# Shaping a nanobody against an Hpt domain

The target is an Hpt domain-containing protein from an unclassified Sarcina, and the sequence may be just one domain of it. The site lies mostly on helices and mixes charged, polar and hydrophobic side chains.

Target sequence: MGLTISEFYSRTGGNYQEVISHLADEKRVARFLKMFLSDPSFESLEEALEQGNVQEAFRAVHTLKGVCLNMGFSGLYKECNKVTEDLRSGNLEAGMQNMPALRQRYRSIVESIGQLDQV

Starting nanobody: EVQLLESGGGLVQPGGSLRLSCAASGRVTSIWIMAWFRQAPGKERELVSEIWRSGSTYYADSVKGRFTISRDNSKNTLYLQMNSLKPEDTAVYYCNALYIDDSGSGFYWGQGTLVTVSS

Modelled complex:
């Protein structure tokens, strides 16, 4: 038995009512959750960090942060914000130091989205 | 602040075509989702189509196959090509964008453009 959207937010600690107020209805929330799996920002962040490309890493994590804010992924948002501020100041080393926590939160969200009910 | 300006509405006969445009201010790289909504007299506003920064699209069942959403990032403009128009498509059409950058994020709405399909 898969998760409903309400159960997803209850388990992940997000504010479902605030999210639905921004997105208009539950069907749009469902589409956004599924489309999050296709958002390239996390992959782009990883690639840019591997290449030492601070500008592209900043753009990627900055976008991911904004997505998390609007989707109510509070834990991932906080980790994205830390890396965003590190990279804004040009501190690649600090950004990379904060990546393990960001990866853990990201994978947790992706796994939970994968458990959504397909009804 | 982001501003959205719709154009292209008008009176058209059943079976006809119109192309709606929505010009967005602000940085195009910060526009994560753009969408068209419509509101017919006496009805609730409904999502017609959306296009994600990734290029992924969505169409409401009532317009699938007849409407095509696209964006021109070089012109910071969203388009809705509407073919095979029906009286049921009569509505005020609104442009909507999810804007994400490091100064904030949120949804923005245009003022609407009226489409009337009538013989």

Residues are numbered sequentially along each chain, not by an antibody scheme. Every structure and outcome here is computed rather than measured. Each design is built from and compared with the parent, the best design so far.

## 1. Ile33→Asn

Is binding predicted to be stronger or weaker with Ile33→Asn?

Prediction: Much stronger. In CDR1, isoleucine rests against target Phe32. Asparagine keeps that contact and adds a hydrogen bond to target Arg28, suggesting that a small amide suits this partly polar spot. Binder Trp32 also gains contact with target Met35. This becomes the parent.

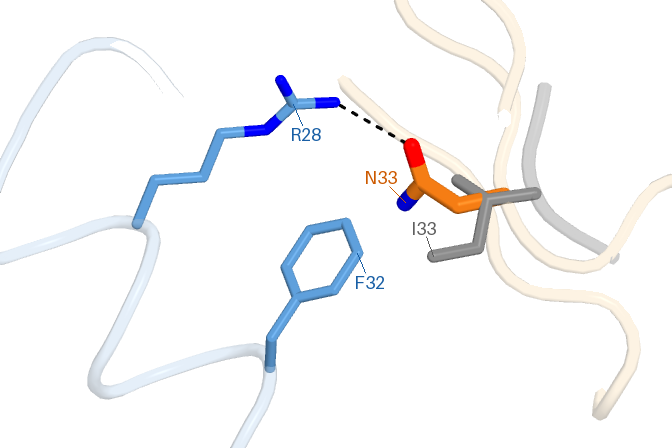
Ile33→Asn, with the old side chain gray, the new one orange, and target Arg28 and Phe32 blue. Here and below, any dashes link polar atoms that lie close in one sampled model; the discussion ignores those that don't recur across predictions.

## 2. Ser56→Asn

Does Ser56→Asn make the modelled binder less sticky?

Prediction: No, about equally sticky. Either small polar residue at this CDR2 position lies against target Met35. The parent stays.

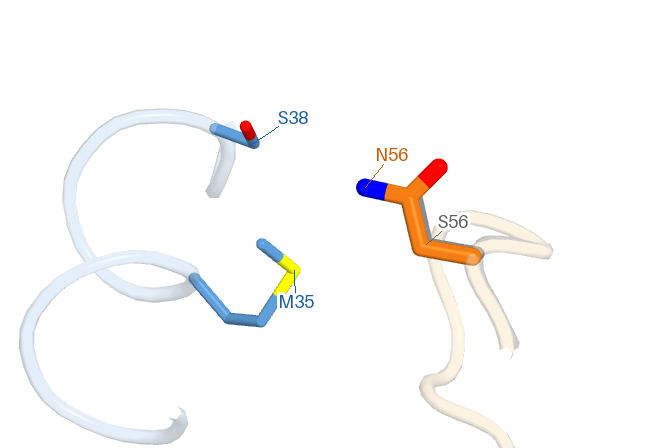
Ser56→Asn beside target Met35 and Ser38.

## 3. Asn33→Ile, Trp52→Tyr, Leu98→Phe

Should you prioritize a binder carrying Asn33→Ile, Trp52→Tyr and Leu98→Phe?

Prediction: No, expected binding falls sharply. The parent's Asn33 bonds to target Arg28, its Trp52 covers target Arg31, Phe32 and Met35, and its Leu98 meets target Asn70. Undoing Asn33 probably hurts, but the variant cannot be placed reliably, so contacts cannot apportion the loss.

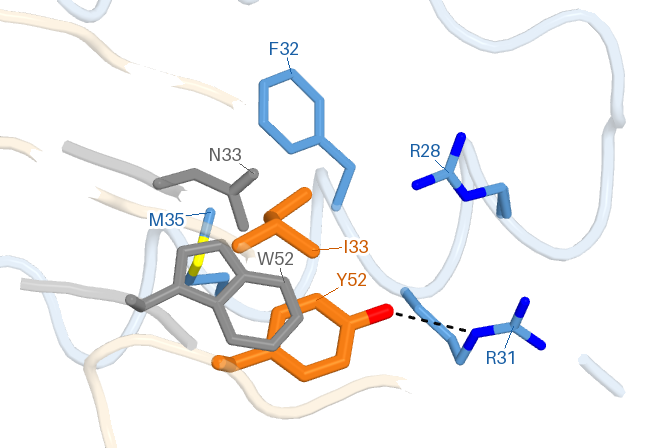
Trp52→Tyr and Asn33→Ile with target Arg28, Arg31, Phe32 and Met35.

## 4. Ser54→Asn, Ser103→Thr

Suppose someone swaps in Ser54→Asn and Ser103→Thr. Is that an upgrade for predicted binding?

Prediction: No, more of a wash. Asn54 in CDR2 grazes target Met35, as serine does, and also Ser38. Thr103 in CDR3 just reaches target His62. Such glancing contacts seem to add little, and neither mutation is kept.

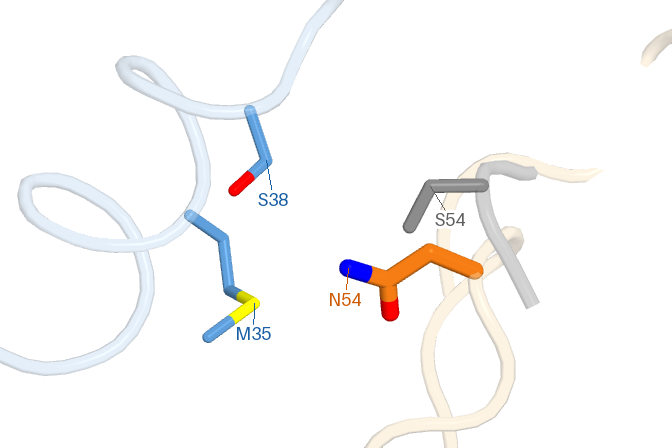
Ser54→Asn near target Met35 and Ser38.

## 5. Thr29→Phe, Trp52→Phe

Which word fits the computed binding with Thr29→Phe and Trp52→Phe, stronger or weaker?

Prediction: Weaker, by a lot. In the parent, Thr29 in CDR1 has no lasting partner, while Trp52 in CDR2 lies on target Arg31, Phe32 and Met35. The variant yields no trustworthy complex, leaving the cause unclear, and is dropped.

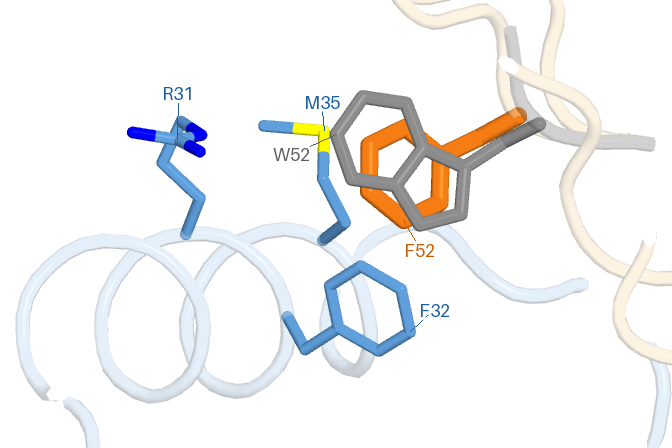
Trp52→Phe with target Arg31, Phe32 and Met35.

## 6. Asn33→Gln, Ala35→Trp, Glu50→Gln

With Asn33→Gln, Ala35→Trp and Glu50→Gln, is the binder expected to lose stickiness?

Prediction: Yes, a great deal, and its placement becomes uncertain. Neutralizing Glu50 in CDR2 removes the charge behind its salt bridges to target Arg28 and Arg31. The larger residues at binder positions 33 and 35 may also crowd that same Arg28. The parent stands.

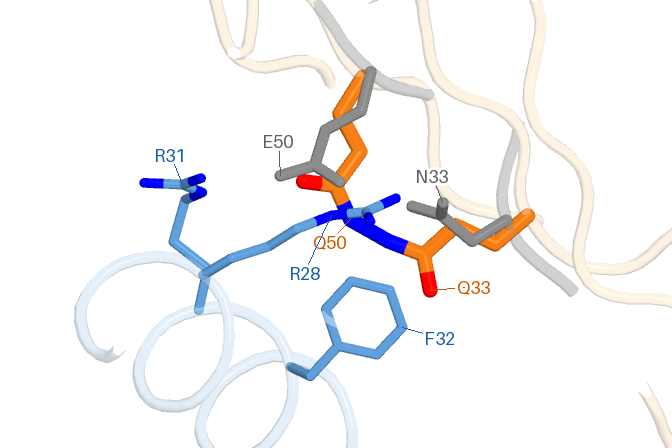
Glu50→Gln and Asn33→Gln laid onto the parent's pose, with target Arg28, Arg31 and Phe32.

## 7. Trp52→Phe, Ser54→Ile, Asp101→Thr

Does a binder with Trp52→Phe, Ser54→Ile and Asp101→Thr deserve priority?

Prediction: Yes, computed binding rises. Phe52 keeps tryptophan's partners, so phenylalanine can fit here despite design 5. Ile54 turns a light touch on target Met35 into hydrophobic packing, and Thr101 in CDR3 gains a backbone hydrogen bond to target His62. Binder Thr29 and Arg53 add hydrogen bonds to target His62 and Ser41, respectively. The credit cannot be divided, and all three mutations carry forward.

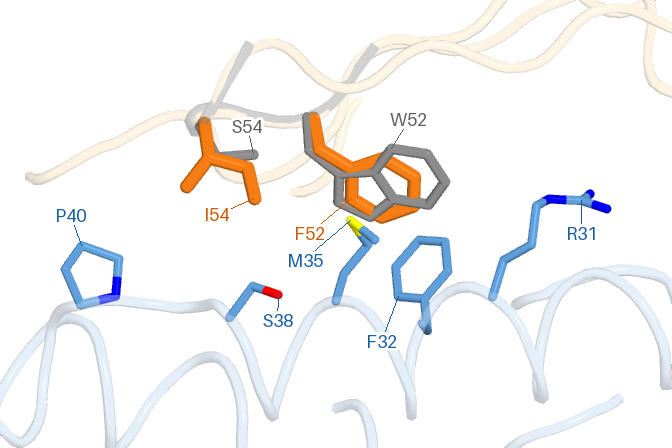
Trp52→Phe and Ser54→Ile with target Arg31, Phe32, Met35, Ser38 and Pro40.

## 8. Ser103→Thr

Would Ser103→Thr alone upgrade the modelled binding?

Prediction: No, it is about even. Neither side chain holds a contact with the target, and the parent keeps serine.

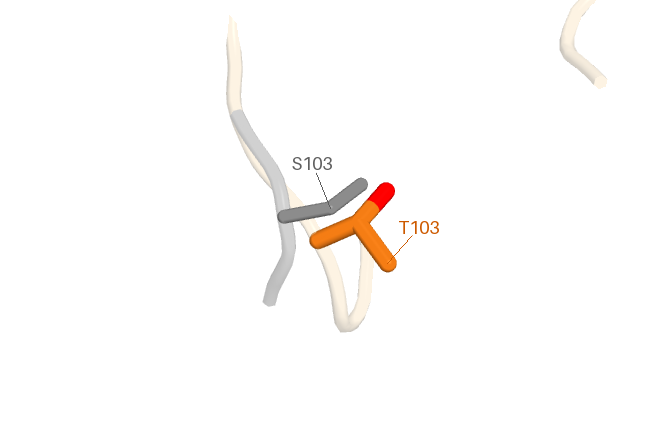
Ser103→Thr, with no target residue close enough to draw.

## 9. Thr29→Phe, Ile54→Asn, Ser56→Asn

Do Thr29→Phe, Ile54→Asn and Ser56→Asn strengthen or weaken predicted binding?

Prediction: They weaken it greatly. Phe29 trades a hydrogen bond to target His62 for packing on target Phe58 and His62. Asn54 adds a bond to target Ser38, but Asn56 leaves target Met35, and framework Phe37 and Leu47 each lose a contact. Poorer hydrophobic cover for that methionine may contribute. Nothing is kept.

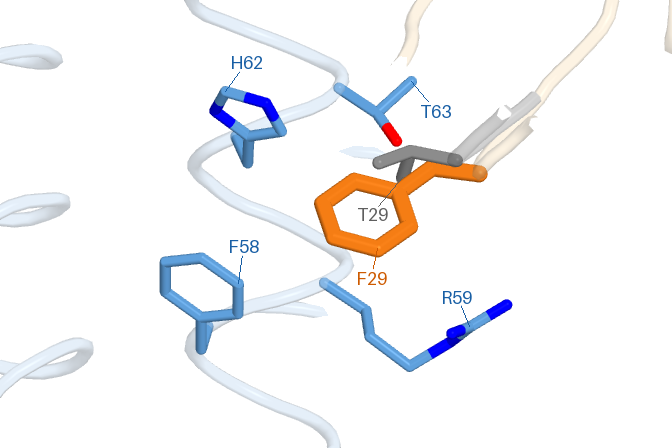
Thr29→Phe with target Phe58, Arg59, His62 and Thr63.

## 10. Gly106→Arg, Phe107→Gln

Is the modelled binder less sticky with Gly106→Arg and Phe107→Gln?

Prediction: Yes, far less. Phe107 in CDR3 spreads across target His22, Leu23, Phe32 and Asn70, whereas glutamine merely brushes the histidine. Arg106 finds no stable partner, and binder Trp32 loses its hydrogen bond to target Asp39. The missing ring is a plausible cause, though it is not tested alone.

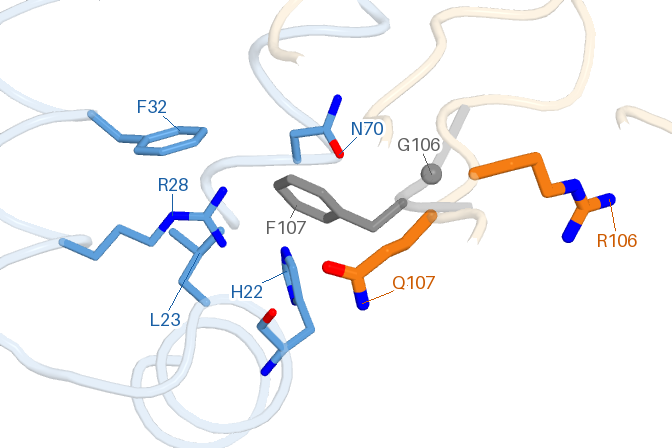
Phe107→Gln and Gly106→Arg with target His22, Leu23, Phe32 and Asn70.

## 11. Ser56→Asn, Ser103→Thr

Should Ser56→Asn with Ser103→Thr move up your list of binders to make?

Prediction: There is no particular reason, as expected binding hardly changes. Asn56 retains the contact with target Met35, and Thr103 only skims target His62. The parent stays.

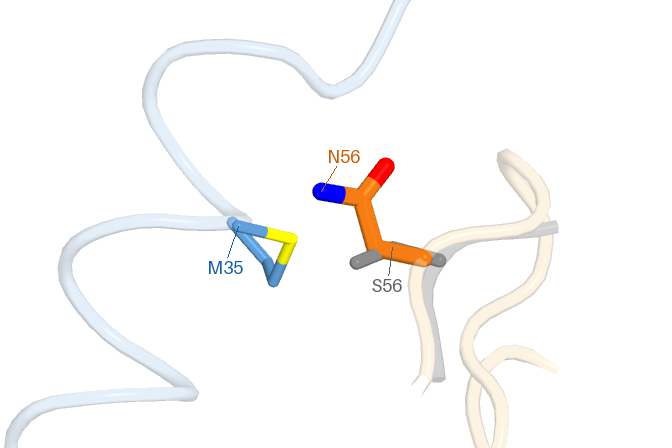
Ser56→Asn beside target Met35.

## 12. Thr29→Phe, Tyr99→Ile

Suppose Thr29→Phe arrives with Tyr99→Ile. Is that an upgrade for computed binding?

Prediction: Yes, an upgrade. Phe29 gives up threonine's hydrogen bond to lie against target Arg59 and His62, whose flat groups can suit an aromatic ring. Position 99 in CDR3 has no persistent contact before or after, so any effect is probably indirect. Given designs 5 and 9, the value of Phe29 seems to depend on its company. Both mutations join the parent.

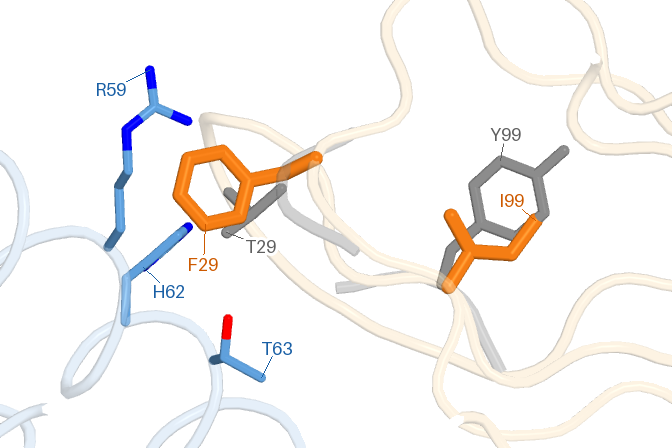
Thr29→Phe and Tyr99→Ile with target Arg59, His62 and Thr63.

## 13. Arg53→Asn, Ile54→Asp, Gly106→Ser

Is expected binding stronger or weaker with Arg53→Asn, Ile54→Asp and Gly106→Ser?

Prediction: Much weaker. Arg53 in CDR2 forms a salt bridge with target Asp39 and also engages target Pro40 and Ser41; asparagine offers only a hydrogen bond to the aspartate. Asp54 sets a charge against hydrophobic target Met35, probably at a cost. Ser106, like glycine, scarcely reaches target Asn70. All three are dropped.

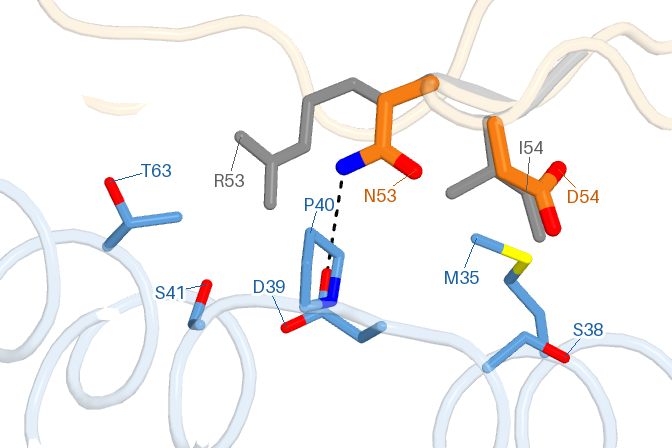
Arg53→Asn and Ile54→Asp with target Met35, Asp39, Pro40 and Ser41.

## 14. Asn33→Gly, Leu98→Gly

Do Asn33→Gly and Leu98→Gly reduce predicted stickiness?

Prediction: Yes, severely. Gly33 loses both target Arg28 and Phe32, and Gly98 in CDR3 keeps only a trace of the contact with target Asn70. Binder Trp32 also loses much of its packing, so the removed side chains may help hold the loops in shape. The parent stands.

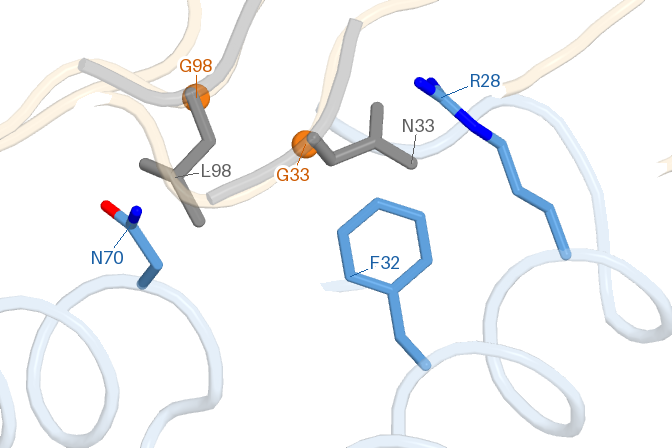
Asn33→Gly and Leu98→Gly with target Arg28, Phe32 and Asn70.

## 15. Asn33→Lys, Gly106→Asp, Phe107→Thr

Is the combination of Asn33→Lys, Gly106→Asp and Phe107→Thr worth prioritizing?

Prediction: No, modelled binding drops steeply. With no dependable structure, the reasons are guesses. Lysine may repel target Arg28, asparagine's bonding partner, and threonine is probably too small to replace the ring against target His22, Leu23 and Phe32.

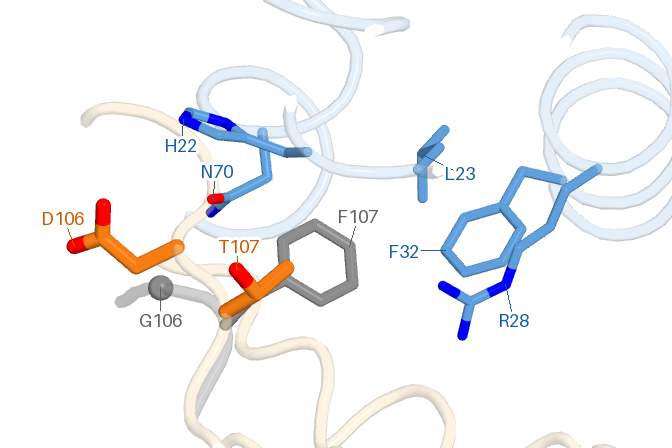
Phe107→Thr and Gly106→Asp laid onto the parent's pose, with target His22, Leu23, Phe32 and Asn70.

## 16. Asn96→Gln

Would swapping in Asn96→Gln upgrade the expected binding?

Prediction: No, it is roughly a wash. Both amides at this CDR3 position bond to target Arg28. Glutamine also reaches the backbone of target His22, while binder Arg53 slips off target Pro40. The extra hydrogen bond brings no clear gain, and Asn96 stays.

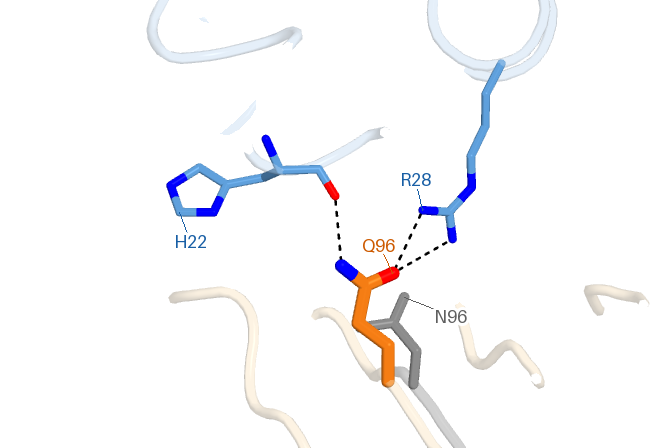
Asn96→Gln with target His22 and Arg28.

## 17. Trp32→Phe, Ser56→Met, Tyr58→Asp

Stronger or weaker: what is predicted for binding with Trp32→Phe, Ser56→Met and Tyr58→Asp?

Prediction: Weaker. The smaller ring in CDR1 loses target Phe36 and lacks the indole NH that bonds to target Asp39. Binder Asn33 also loses its hydrogen bond. Met56 gains packing and Asp58 a salt bridge with target Arg31, apparently too little to compensate. The parent stays.

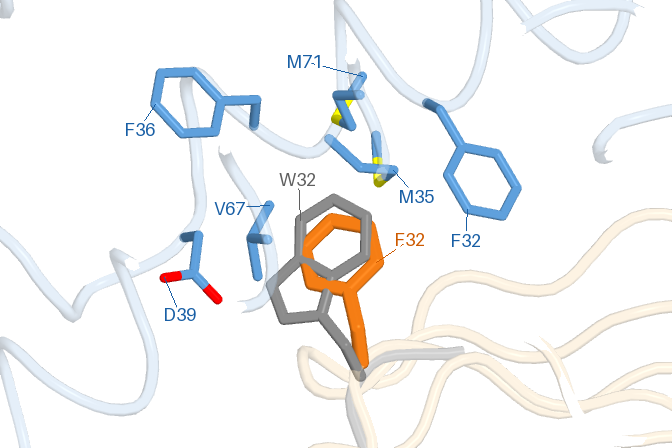
Trp32→Phe with target Phe32, Met35, Phe36, Asp39 and Val67.

## 18. Trp32→Tyr, Phe52→His, Tyr58→Met

Does the modelled binder become less sticky with Trp32→Tyr, Phe52→His and Tyr58→Met?

Prediction: Yes, much less. Tyr32 loses target Met35, Phe36 and the bond to Asp39. The more polar His52 keeps only target Met35, while Met58 still meets target Arg31. Thinner aromatic packing at binder positions 32 and 52 is a likely explanation. None is kept.

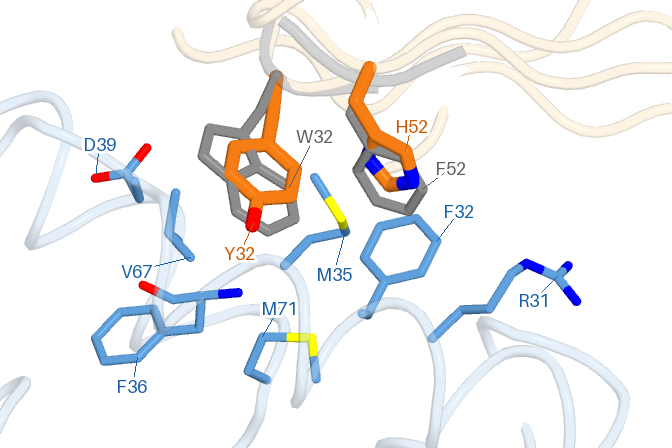
Trp32→Tyr and Phe52→His with target Arg31, Phe32, Met35, Phe36 and Asp39.

## 19. Ala35→Gly

Should you favor Ala35→Gly when choosing what to make?

Prediction: Not especially, since computed binding is about the same. This CDR1 alanine only grazes target Arg28, so glycine seems to give up little. The parent is retained.

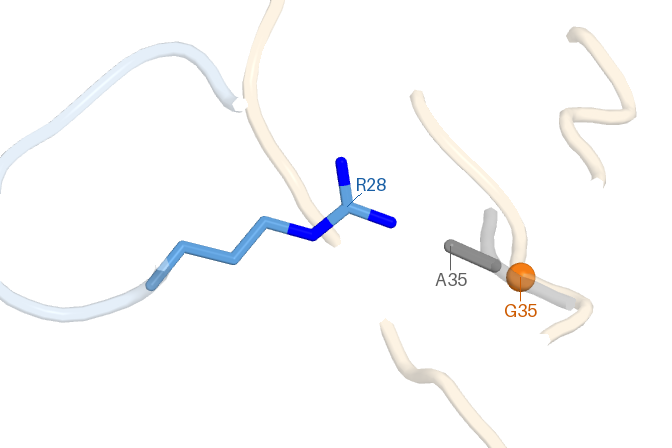
Ala35→Gly near target Arg28.

## What this target wants

The best overall is design 12, predicted to bind far better than the start, with a confidently modelled interface. It carries Thr29→Phe, Ile33→Asn, Trp52→Phe, Ser54→Ile, Tyr99→Ile and Asp101→Thr.

Final sequence: EVQLLESGGGLVQPGGSLRLSCAASGRVFSIWNMAWFRQAPGKERELVSEIFRIGSTYYADSVKGRFTISRDNSKNTLYLQMNSLKPEDTAVYYCNALIITDSGSGFYWGQGTLVTVSS

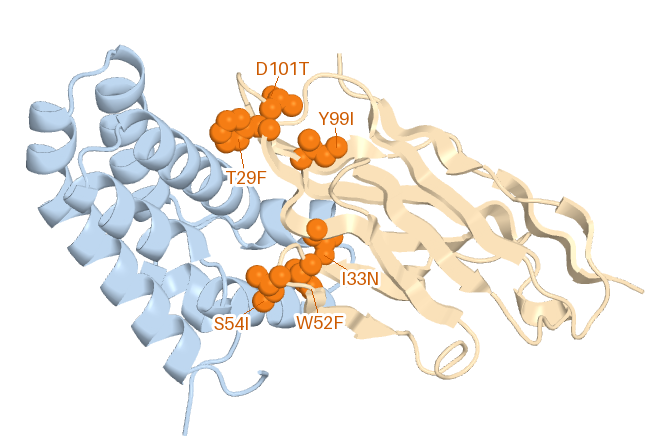
The final complex, with the target pale blue, the binder pale orange and side chains that differ from the start as orange spheres.

The predictions favor aromatic and hydrophobic cover around target Phe32 and Met35, supplied by binder Trp32, Phe52, Ile54 and Phe107. They also favor polar partners for the nearby charges: binder Asn33 and an amide at 96 for target Arg28, binder Glu50 for target Arg28 and Arg31, and binder Arg53 for target Asp39. Target His62 is met by binder Phe29 and by backbone bonds from positions 101 and 102.

Only Asn33 shows its benefit in isolation; the other preferences are inferred from contacts and combined mutations. Conservative changes at binder positions 35, 56, 96 and 103 make little difference. The predictions argue against combinations that replace Asn33, shrink Trp32, make positions 52 or 107 polar, or remove the charges of Glu50 or Arg53.